# Nanobody mutations at a site on 8-oxo-dGTP diphosphatase

A lysine on a β-strand placed a positive charge amid the contact site on the target, 8-oxo-dGTP diphosphatase from Bacillota. Nearby lay a patch of hydrophobic side chains, an acidic loop and the N-terminal methionine. All structures and binding outcomes here were computed, and none came from an assay.

Target sequence: MITVTAAIIVSNRKVLITKRSENMSIPNLWEFPGGKLKENESLEDCVVREINEELRVRIKVLRHFTTNHHRYDFGYIKLISFITKIESGFIELKEHADIKWVGVDDLSNYKFAPADIPVVRKLEEEGIWASIQD

Starting nanobody (VHH) sequence: EVKLVESGGGLVQPGGSLRLSCAASGSVSSLLDMGWYRQTPGKQRDLVADIIEGKYLTYGDSVKGRFTISRDNTKNTVYLQMNSLKPEDTAVYYCYGQTRRGKEYWGQGTQVTVSS

Predicted starting complex, target first:
Amino acid sequence: MITVTAAIIVSNRKVLITKRSENMSIPNLWEFPGGKLKENESLEDCVVREINEELRVRIKVLRHFTTNHHRYDFGYIKLISFITKIESGFIELKEHADIKWVGVDDLSNYKFAPADIPVVRKLEEEGIWASIQD
Amino acid sequence: EVKLVESGGGLVQPGGSLRLSCAASGSVSSLLDMGWYRQTPGKQRDLVADIIEGKYLTYGDSVKGRFTISRDNTKNTVYLQMNSLKPEDTAVYYCYGQTRRGKEYWGQGTQVTVSS
């Protein structure tokens, strides 16, 4: 099973979603950005590193949001999602085809990668603010 | 190598409680997480509860608020406290562990039966 981290980046009551490029597996679908866990890093360090590599911003992890499992043709993944905020930097697209800041109520207007659908569903059911607690 | 040994299963009435234990031995420090899955005949194993990096807790939707996972690091043991048990909780419960490289370890399973 492959462990993957994802960042739910929150700003102004919106979340950042990113569109996978046509050159990626599962192309042209929306996702919460992140990547595979490496051997010698924590899950929080993993998501911070991946967002810096992909979007050139530094994020702060506020809390764990959800963990879900999904089976793709290429493997079985454990997706670990964190609520985060940007601490510094300006977003630069390096690998993704597009980005959008989207209110939770508007997420249904976007077609997500299958593994990200449970994350979207939980956001719709619980909202961002119920997930941001001390 | 990691070895996982479950205990604590059995028969209980609806509304009752059980506590499962899983003792880990071997190269335990290699584990990213430890937790519990359950399986009914003819179905895939479903997540029950997981402790990731000793601090991030996740529960299956059907057990939230009724089950509590905890860990005793001094004994390398993970516990599942199951309260308010329902007939649909009847399953074989497997202790589970995974390394950062994705290697999976499974216990042999313990039967939990909830019936009047």
């Amino acid at each position: 099973m492959i462990t993957v981290t994802a960042a739910i980046i929150v700003s102004n009551r919106k979340v950042l979603i990113t569109k996978r490029s046509e050159n990626m597996s599962i192309p042209n679908l929306w996702e919460f950005p992140g990547g595979k866990l490496k051997e010698n890093e924590s899950l929080e360090d993993c998501v911070v590193r991946e967002i810096n590599e992909e979007l050139r911003v530094r994020i702060k992890v506020l809390r764990h949001f959800t963990t879900n499992h999904h089976r793709y043709d290429f493997g079985y993944i454990k997706l670990i999602s964190f609520i985060t905020k940007i601490e510094s930097g300006f977003i630069e697209l390096k690998e993704h085809a597009d980005i959008k800041w989207v209110g939770v109520d508007d997420l249904s207007n976007y077609k997500f990668a299958p593994a990200d659908i449970p994350v979207v569903r939980k956001l719709e059911e619980e909202g961002i603010w119920a997930s941001i607690q001390d | 190598e990691v070895k996982l040994v479950e205990s604590g299963g059995g028969l209980v009435q609806p509304g009752g409680s059980l506590r499962l234990s899983c003792a880990a031995s071997g190269s335990v420090s290699s584990l990213l997480d430890m937790g519990w899955y359950r399986q009914t005949p003819g179905k895939q194993r479903d997540l029950v509860a997981d402790i990731i990096e000793g601090k991030y807790l996740t529960y299956g939707d059907s057990v939230k608020g009724r089950f509590t996972i905890s860990r005793d690091n001094t004994k390398n043991t993970v516990y599942l406290q199951m309260n308010s048990l329902k007939p649909e909780d009847t399953a074989v419960y497997y202790c589970y562990g995974q390394t950062r490289r994705g290697k999976e370890y499974w216990g042999q399973g313990t039967q939990v039966t909830v019936s009047s």

Residues were numbered sequentially along each chain, without an antibody numbering scheme. In the starting model, binder D33 and D50 formed salt bridges with the lysine, target K78. CDR2 covered the hydrophobic patch of target L43, I80 and F82, while CDR3 reached target M1 and the loop from L37 to E41. All mutations were in the binder, and each variant was made from and compared with the baseline, the best design up to that point.

## 1. T58D + Q98L + R100G

Given T58D + Q98L + R100G, the variant was expected to fall far short of the baseline in binding. Binder T58 in CDR2 had hydrogen-bonded to target T67. In CDR3, Q98 had hydrogen-bonded to target M1, T3 and K78, and R100 had lain against target L37. Leucine lacks a polar side chain and glycine has none at all, which may explain why no reliable pose emerged.

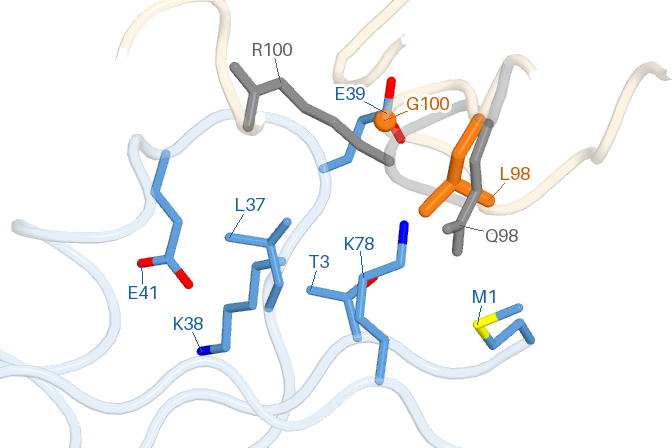
R100G and Q98L are overlaid on the baseline pose near target M1, L37 and K78, with old side chains gray, new ones orange and target residues blue. Throughout, dashed lines are the polar contacts of just the one model drawn; the discussion ignores those that don't recur across predictions.

## 2. Q98D + R101A

The predicted affinity of Q98D + R101A came out ahead of the baseline. Binder D98 exchanged the glutamine's hydrogen bonds for a salt bridge with target K78, while binder Y96 lost its bond to that lysine. A101 still touched target E39 but gave up the arginine's salt bridge. Charge pairing at K78 plausibly outweighed these losses, although neither mutation was tested alone. Both were carried forward.

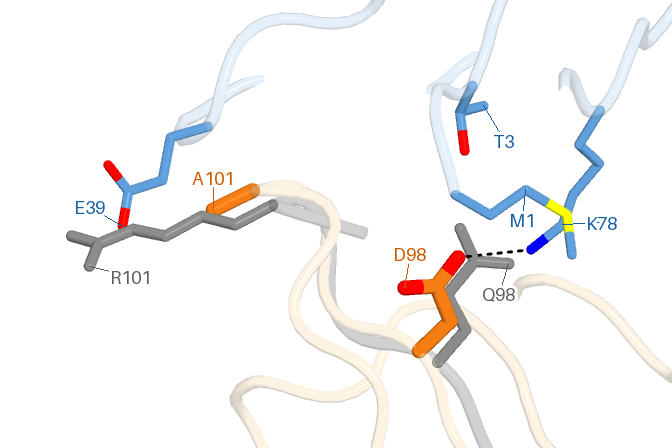
Q98D and R101A are shown with target M1, T3, E39 and K78.

## 3. D50E + I52L

With D50E + I52L in place, modelled binding was much weaker than for the baseline. In CDR2, D50 had paired with target K78, and I52 had rested against target T67, K78 and I80. Both mutations preserved chemical character, yet the complex could not be placed with confidence, suggesting that length or branching mattered here.

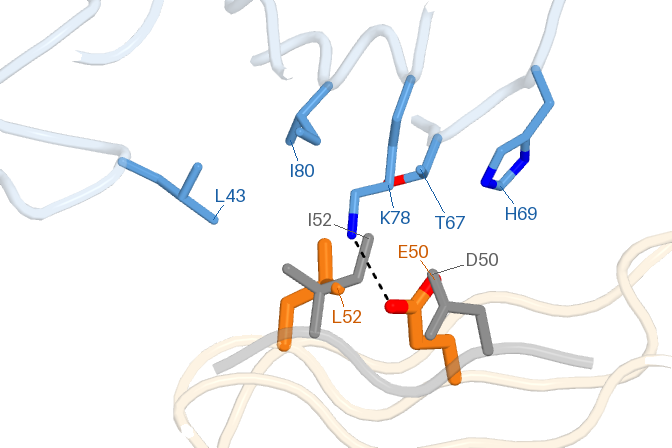
I52L and D50E are shown with target T67, H69, K78 and I80.

## 4. L32I + T58D + R100H

L32I + T58D + R100H improved predicted binding over the baseline and became the new baseline. Binder D58 lay along target T67 to H69 and hydrogen-bonded to both the backbone and side chain of H69. I32 in CDR1 kept target L37 but left T3, and H100 preserved the arginine's loop contacts.

Binder framework residues R45 and D46 also engaged target R71, while binder D50 lost its salt bridge to K78. The new bonds around H69 and R71 were a plausible source of the gain, although T58D had also been part of variant 1 and evidently did not ensure one.

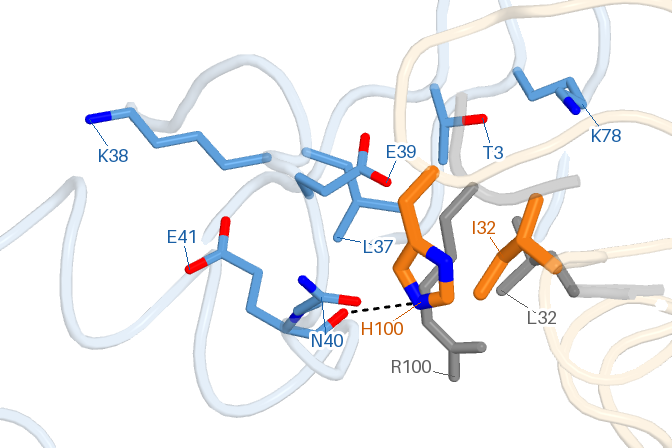
R100H and L32I are shown with target T3, L37, E39 and E41.

## 5. Y56D

With Y56D applied, predicted binding was sharply reduced, and the model found no dependable pose. This CDR2 tyrosine had covered target L43, H64, I80 and F82. As a lone mutation, Y56D showed that the position mattered, probably because a small, charged side chain could not replace a broad ring on this largely nonpolar surface.

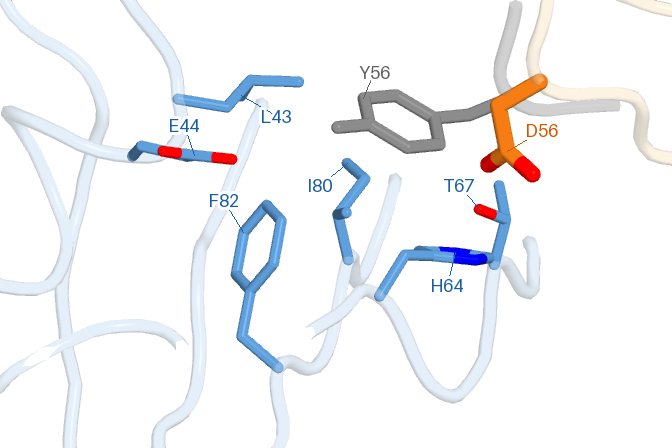
Y56D is overlaid on the baseline pose beside target L43, H64, I80 and F82.

## 6. E104D

The computed affinity of the E104D variant was lower than that of the baseline. E104 in CDR3 had hydrogen-bonded to the backbone of target M1, whereas the shorter aspartate held no steady contact, presumably for lack of reach. Binder D50 and D58 also lost hydrogen bonds to target H69. Gains elsewhere, including a restored salt bridge from D50 to target K78, apparently did not compensate.

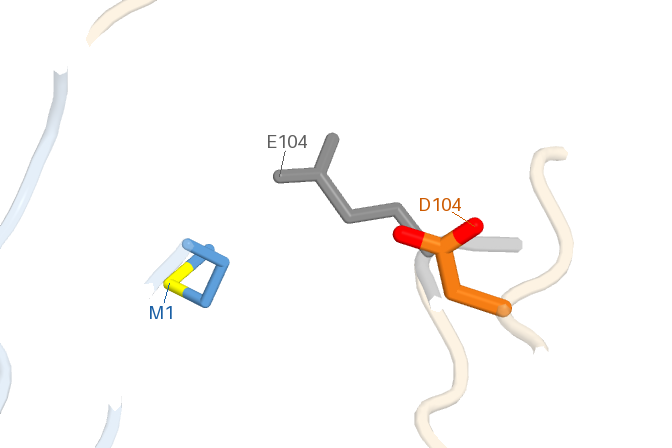
E104D is shown beside target M1.

## 7. I52L + Y56K + Y96R

Given I52L + Y56K + Y96R, the variant was expected to bind far less well than the baseline. Its placement was uncertain. The mutations altered binder I52 and Y56 over the hydrophobic patch and replaced Y96, which had touched target M1. Loss of the Y56 ring may have sufficed, as in variant 5, and added positive charge near target K78 may have contributed.

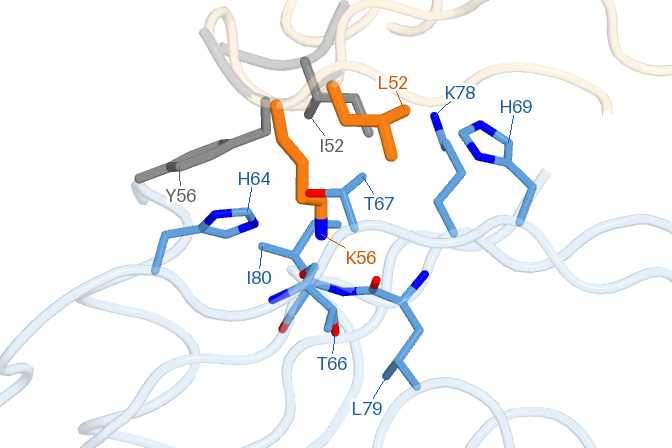
Y56K and I52L are overlaid on the baseline pose near target H64, T67, K78 and I80.

## 8. Y96D

The predicted affinity of Y96D exceeded that of the baseline, and the mutation was kept. The CDR3 tyrosine had packed against target M1. The aspartate only grazed it, while binder D98 gained contact with M1. Removing bulk may have let the loop settle, but the contacts did not clearly explain the improvement.

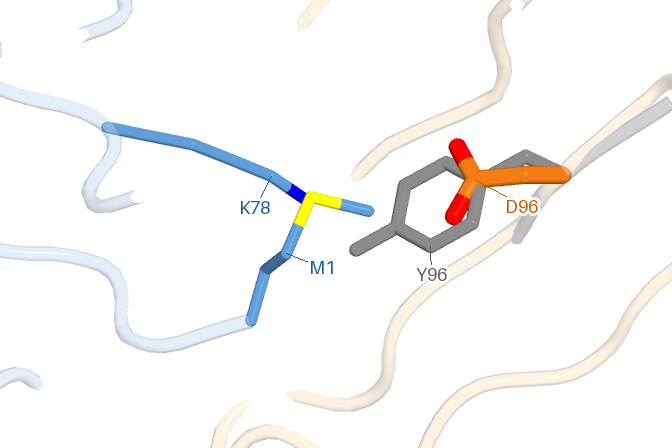
Y96D is shown with target M1 and K78.

## 9. I32L + I52T + G102A

With I32L + I52T + G102A in place, modelled binding was far weaker than for the baseline, with no credible pose. Leucine at binder position 32 had been accommodated in the starting design, which pointed toward the other mutations. T52 put a smaller, polar group where isoleucine had met target K78 and I80. A102 added a methyl where the CDR3 backbone had hydrogen-bonded to that of target M1.

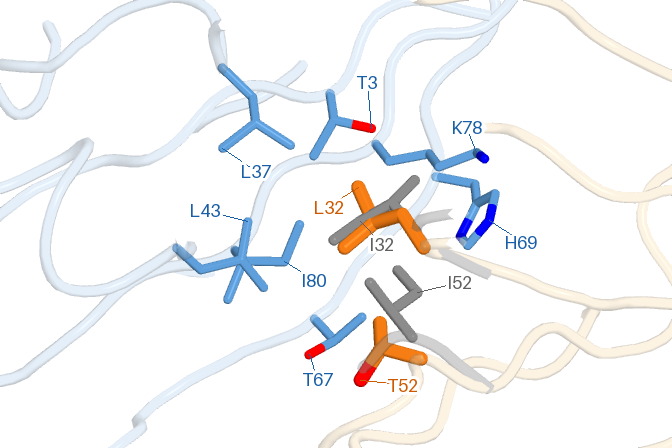
I52T and I32L are overlaid on the baseline pose near target L37, K78 and I80.

## 10. I32R + G102Y

I32R + G102Y left predicted binding about level with the baseline and was not adopted. Binder R32 kept target L37 and hydrogen-bonded to T3, but brought a like charge close to target K78. Binder Y102 traded the glycine's backbone bond to target M1 for packing on I2, T3 and L37 and hydrogen bonds to the T3 and L37 backbones. Binder E104 also lost its bond to M1. Gains and losses seemed to cancel, and both positions could evidently hold large residues.

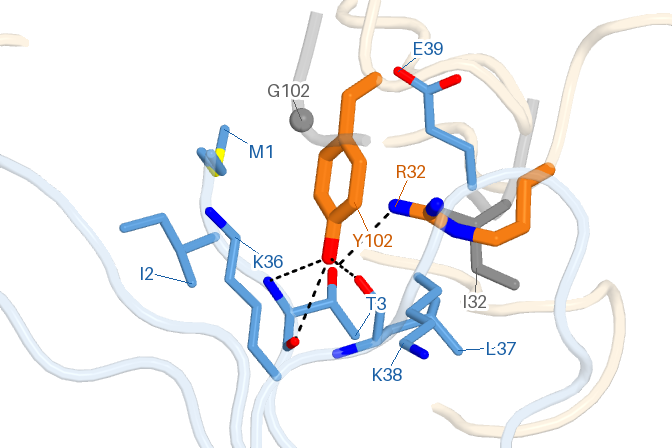
G102Y and I32R are shown with target M1, I2, T3 and L37.

## 11. Y56R + D58T

With Y56R + D58T applied, predicted binding fell steeply, and no pose was well supported. Binder position 56 lost its ring over target L43, H64 and F82, while position 58 lost the carboxylate that had bonded to target H69. Earlier baselines had carried T58, making Y56R the likelier main cause.

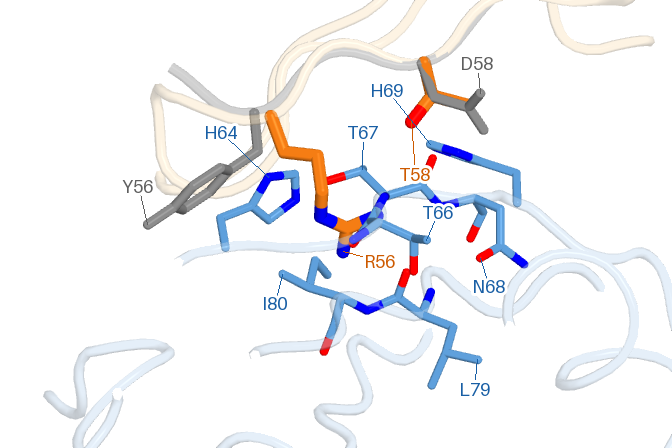
Y56R and D58T are overlaid on the baseline pose near target H64, T67 and H69.

## 12. D50E + D98G

The computed affinity of D50E + D98G was much lower than that of the baseline. Binder D50 had by then been hydrogen-bonded to target H69, and D98 had touched target M1 and paired with K78. Lengthening one acid and removing the other could have disturbed both anchors, but the resulting pose was too uncertain to tell.

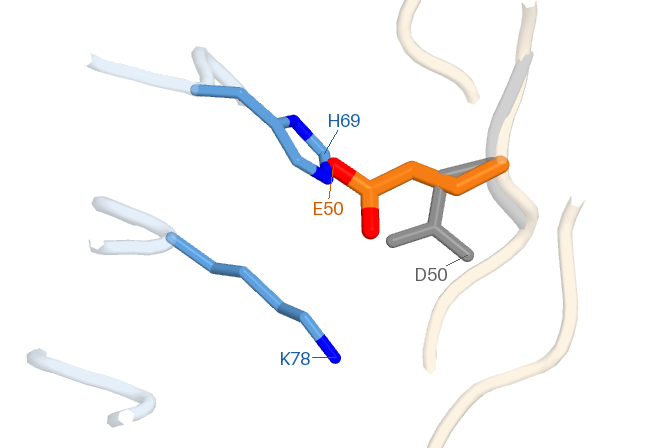
D50E is overlaid on the baseline pose beside target H69 and K78.

## 13. D96L + A101E

Given D96L + A101E, the variant was expected to surpass the baseline in binding, and it became the new baseline. Binder L96 restored packing on target M1, and binder D98 gained a hydrogen bond to the M1 backbone, although binder E104 and W106 stopped packing there. Binder E101 lay against target E39 despite their like charges. A nonpolar partner for the methionine offered the simpler explanation, but the mutations were not separated.

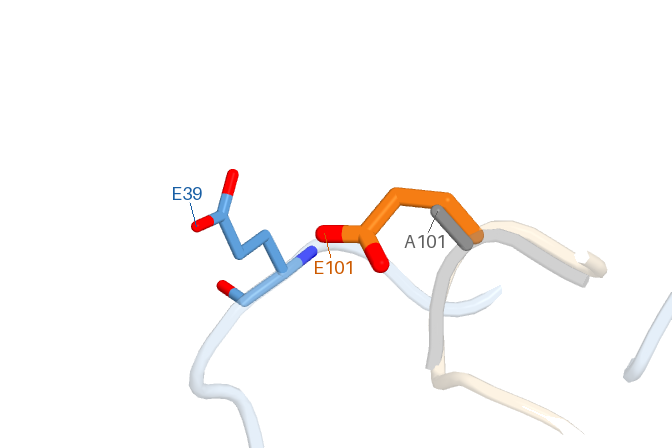
A101E is shown beside target E39.

## 14. D50F + I52P + L96Y

The predicted affinity of D50F + I52P + L96Y came out far behind the baseline, and the binder had no convincing placement. Phenylalanine could not reproduce the hydrogen bond from binder D50 to target H69, and proline may have distorted CDR2 where I52 had met target I80. Tyrosine at 96, beside target M1, had been tolerated earlier and was the weaker suspect.

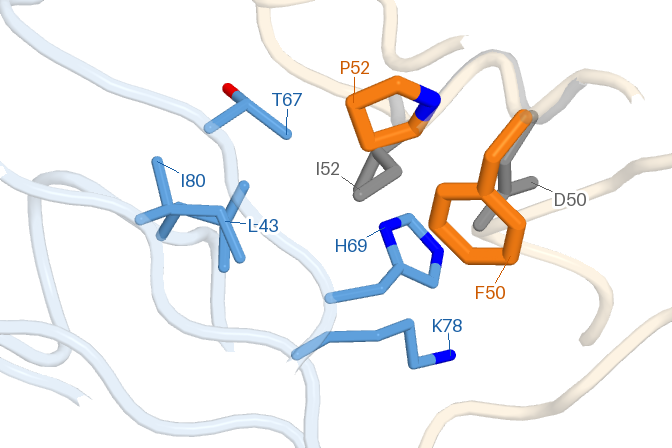
D50F and I52P are overlaid on the baseline pose near target H69, K78 and I80.

## 15. I32Y + Y56L

With I32Y + Y56L in place, modelled binding was much weaker than for the baseline, and the pose was unresolved. Binder I32 had touched target L37, and Y56 had spanned target L43, H64, T67 and F82. Hydrophobicity alone may have been insufficient at position 56, although the new ring at 32 could also have been responsible.

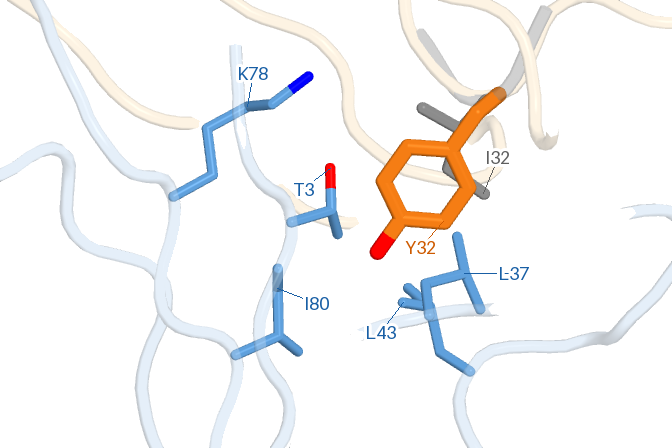
I32Y is overlaid on the baseline pose near target T3, L37 and K78.

## 16. E53G + D98Q + E101R

E53G + D98Q + E101R greatly worsened predicted binding and yielded no trustworthy pose. Glycine removed the CDR2 side chain that had hydrogen-bonded to the backbone of target L43. The other mutations restored starting residues, giving up the salt bridge from binder D98 to target K78. The opposite charge that R101 offered target E39 evidently did not make up the difference.

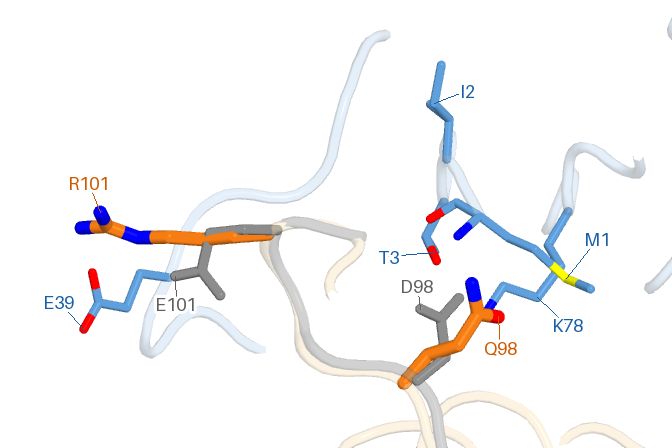
D98Q and E101R are overlaid on the baseline pose near target M1, E39 and K78.

## 17. I32P + D58R + G102H

With I32P + D58R + G102H applied, predicted binding was severely reduced, and the binder's position was in doubt. Arginine replaced the acid that had bonded to target H69, proline constrained CDR1 beside target L37, and histidine added bulk beside target M1. Since position 102 had accepted tyrosine in variant 10, bulk alone seemed an unlikely cause.

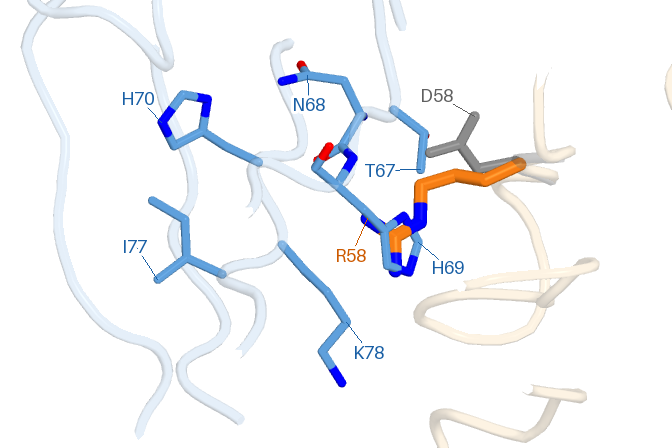
D58R is overlaid on the baseline pose near target T67, N68 and H69.

## 18. D58L + D98E + E101D

The computed affinity of D58L + D98E + E101D was far lower than that of the baseline, and the pose shifted. Binder L58 left target H69 for the patch of L43, H64, I80 and F82. Binder E98 kept a salt bridge to target K78 but exchanged M1 for H69, and D101 left target E39, only brushing R71 and Y76. Binder I32 also lost target L37. Leucine may have drawn CDR2 toward the hydrophobic patch and out of register.

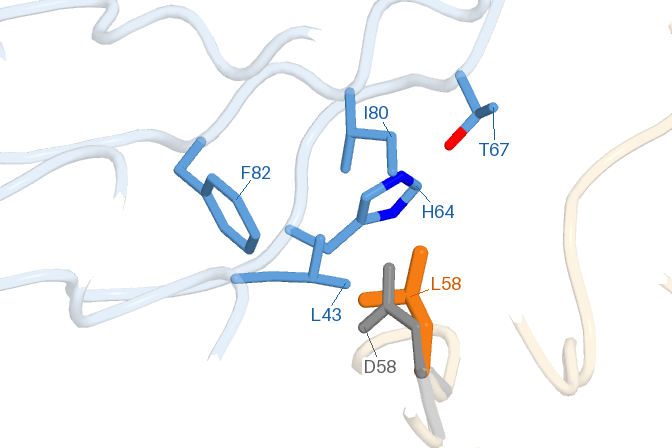
D58L is shown with the old binder overlaid on the new pose, beside target L43, H64, I80 and F82.

## What the target favored

Variant 13 was the best design overall. It differed from the start by L32I + T58D + Y96L + Q98D + R100H + R101E, had a confidently modelled interface and was predicted to bind far better.

Final sequence: EVKLVESGGGLVQPGGSLRLSCAASGSVSSLIDMGWYRQTPGKQRDLVADIIEGKYLDYGDSVKGRFTISRDNTKNTVYLQMNSLKPEDTAVYYCLGDTHEGKEYWGQGTQVTVSS

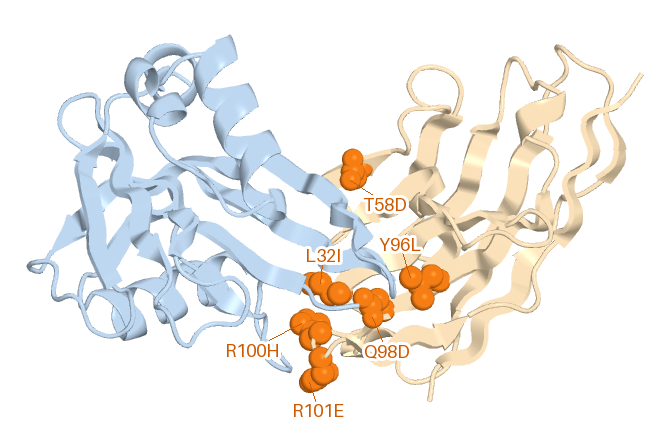
The final complex is shown with the target pale blue, the binder pale orange and the side chains that differ from the start as orange spheres.

The predictions favored short acids facing the target's strands, with binder D33 and D98 pairing with target K78, and binder D50 and D58 hydrogen-bonding to target H69. Framework residues Q44 to L47 extended the interface to target R71 and Y76. The hydrophobic patch favored the binder's Y56 ring and branched I52, with E53 bonding to the target L43 backbone. Target M1 was best served by leucine at binder position 96 and the reach of E104. At the target loop, binder I32 and H100 covered L37, and E39 did not require a positive partner.

The predictions most directly disfavored Y56D and E104D, each tested alone. Every variant that replaced binder D50, I52, Y56 or an established D58 or D98 was also predicted to bind far worse, even with conservative substitutions, although nearly all carried several mutations that could have shared the responsibility.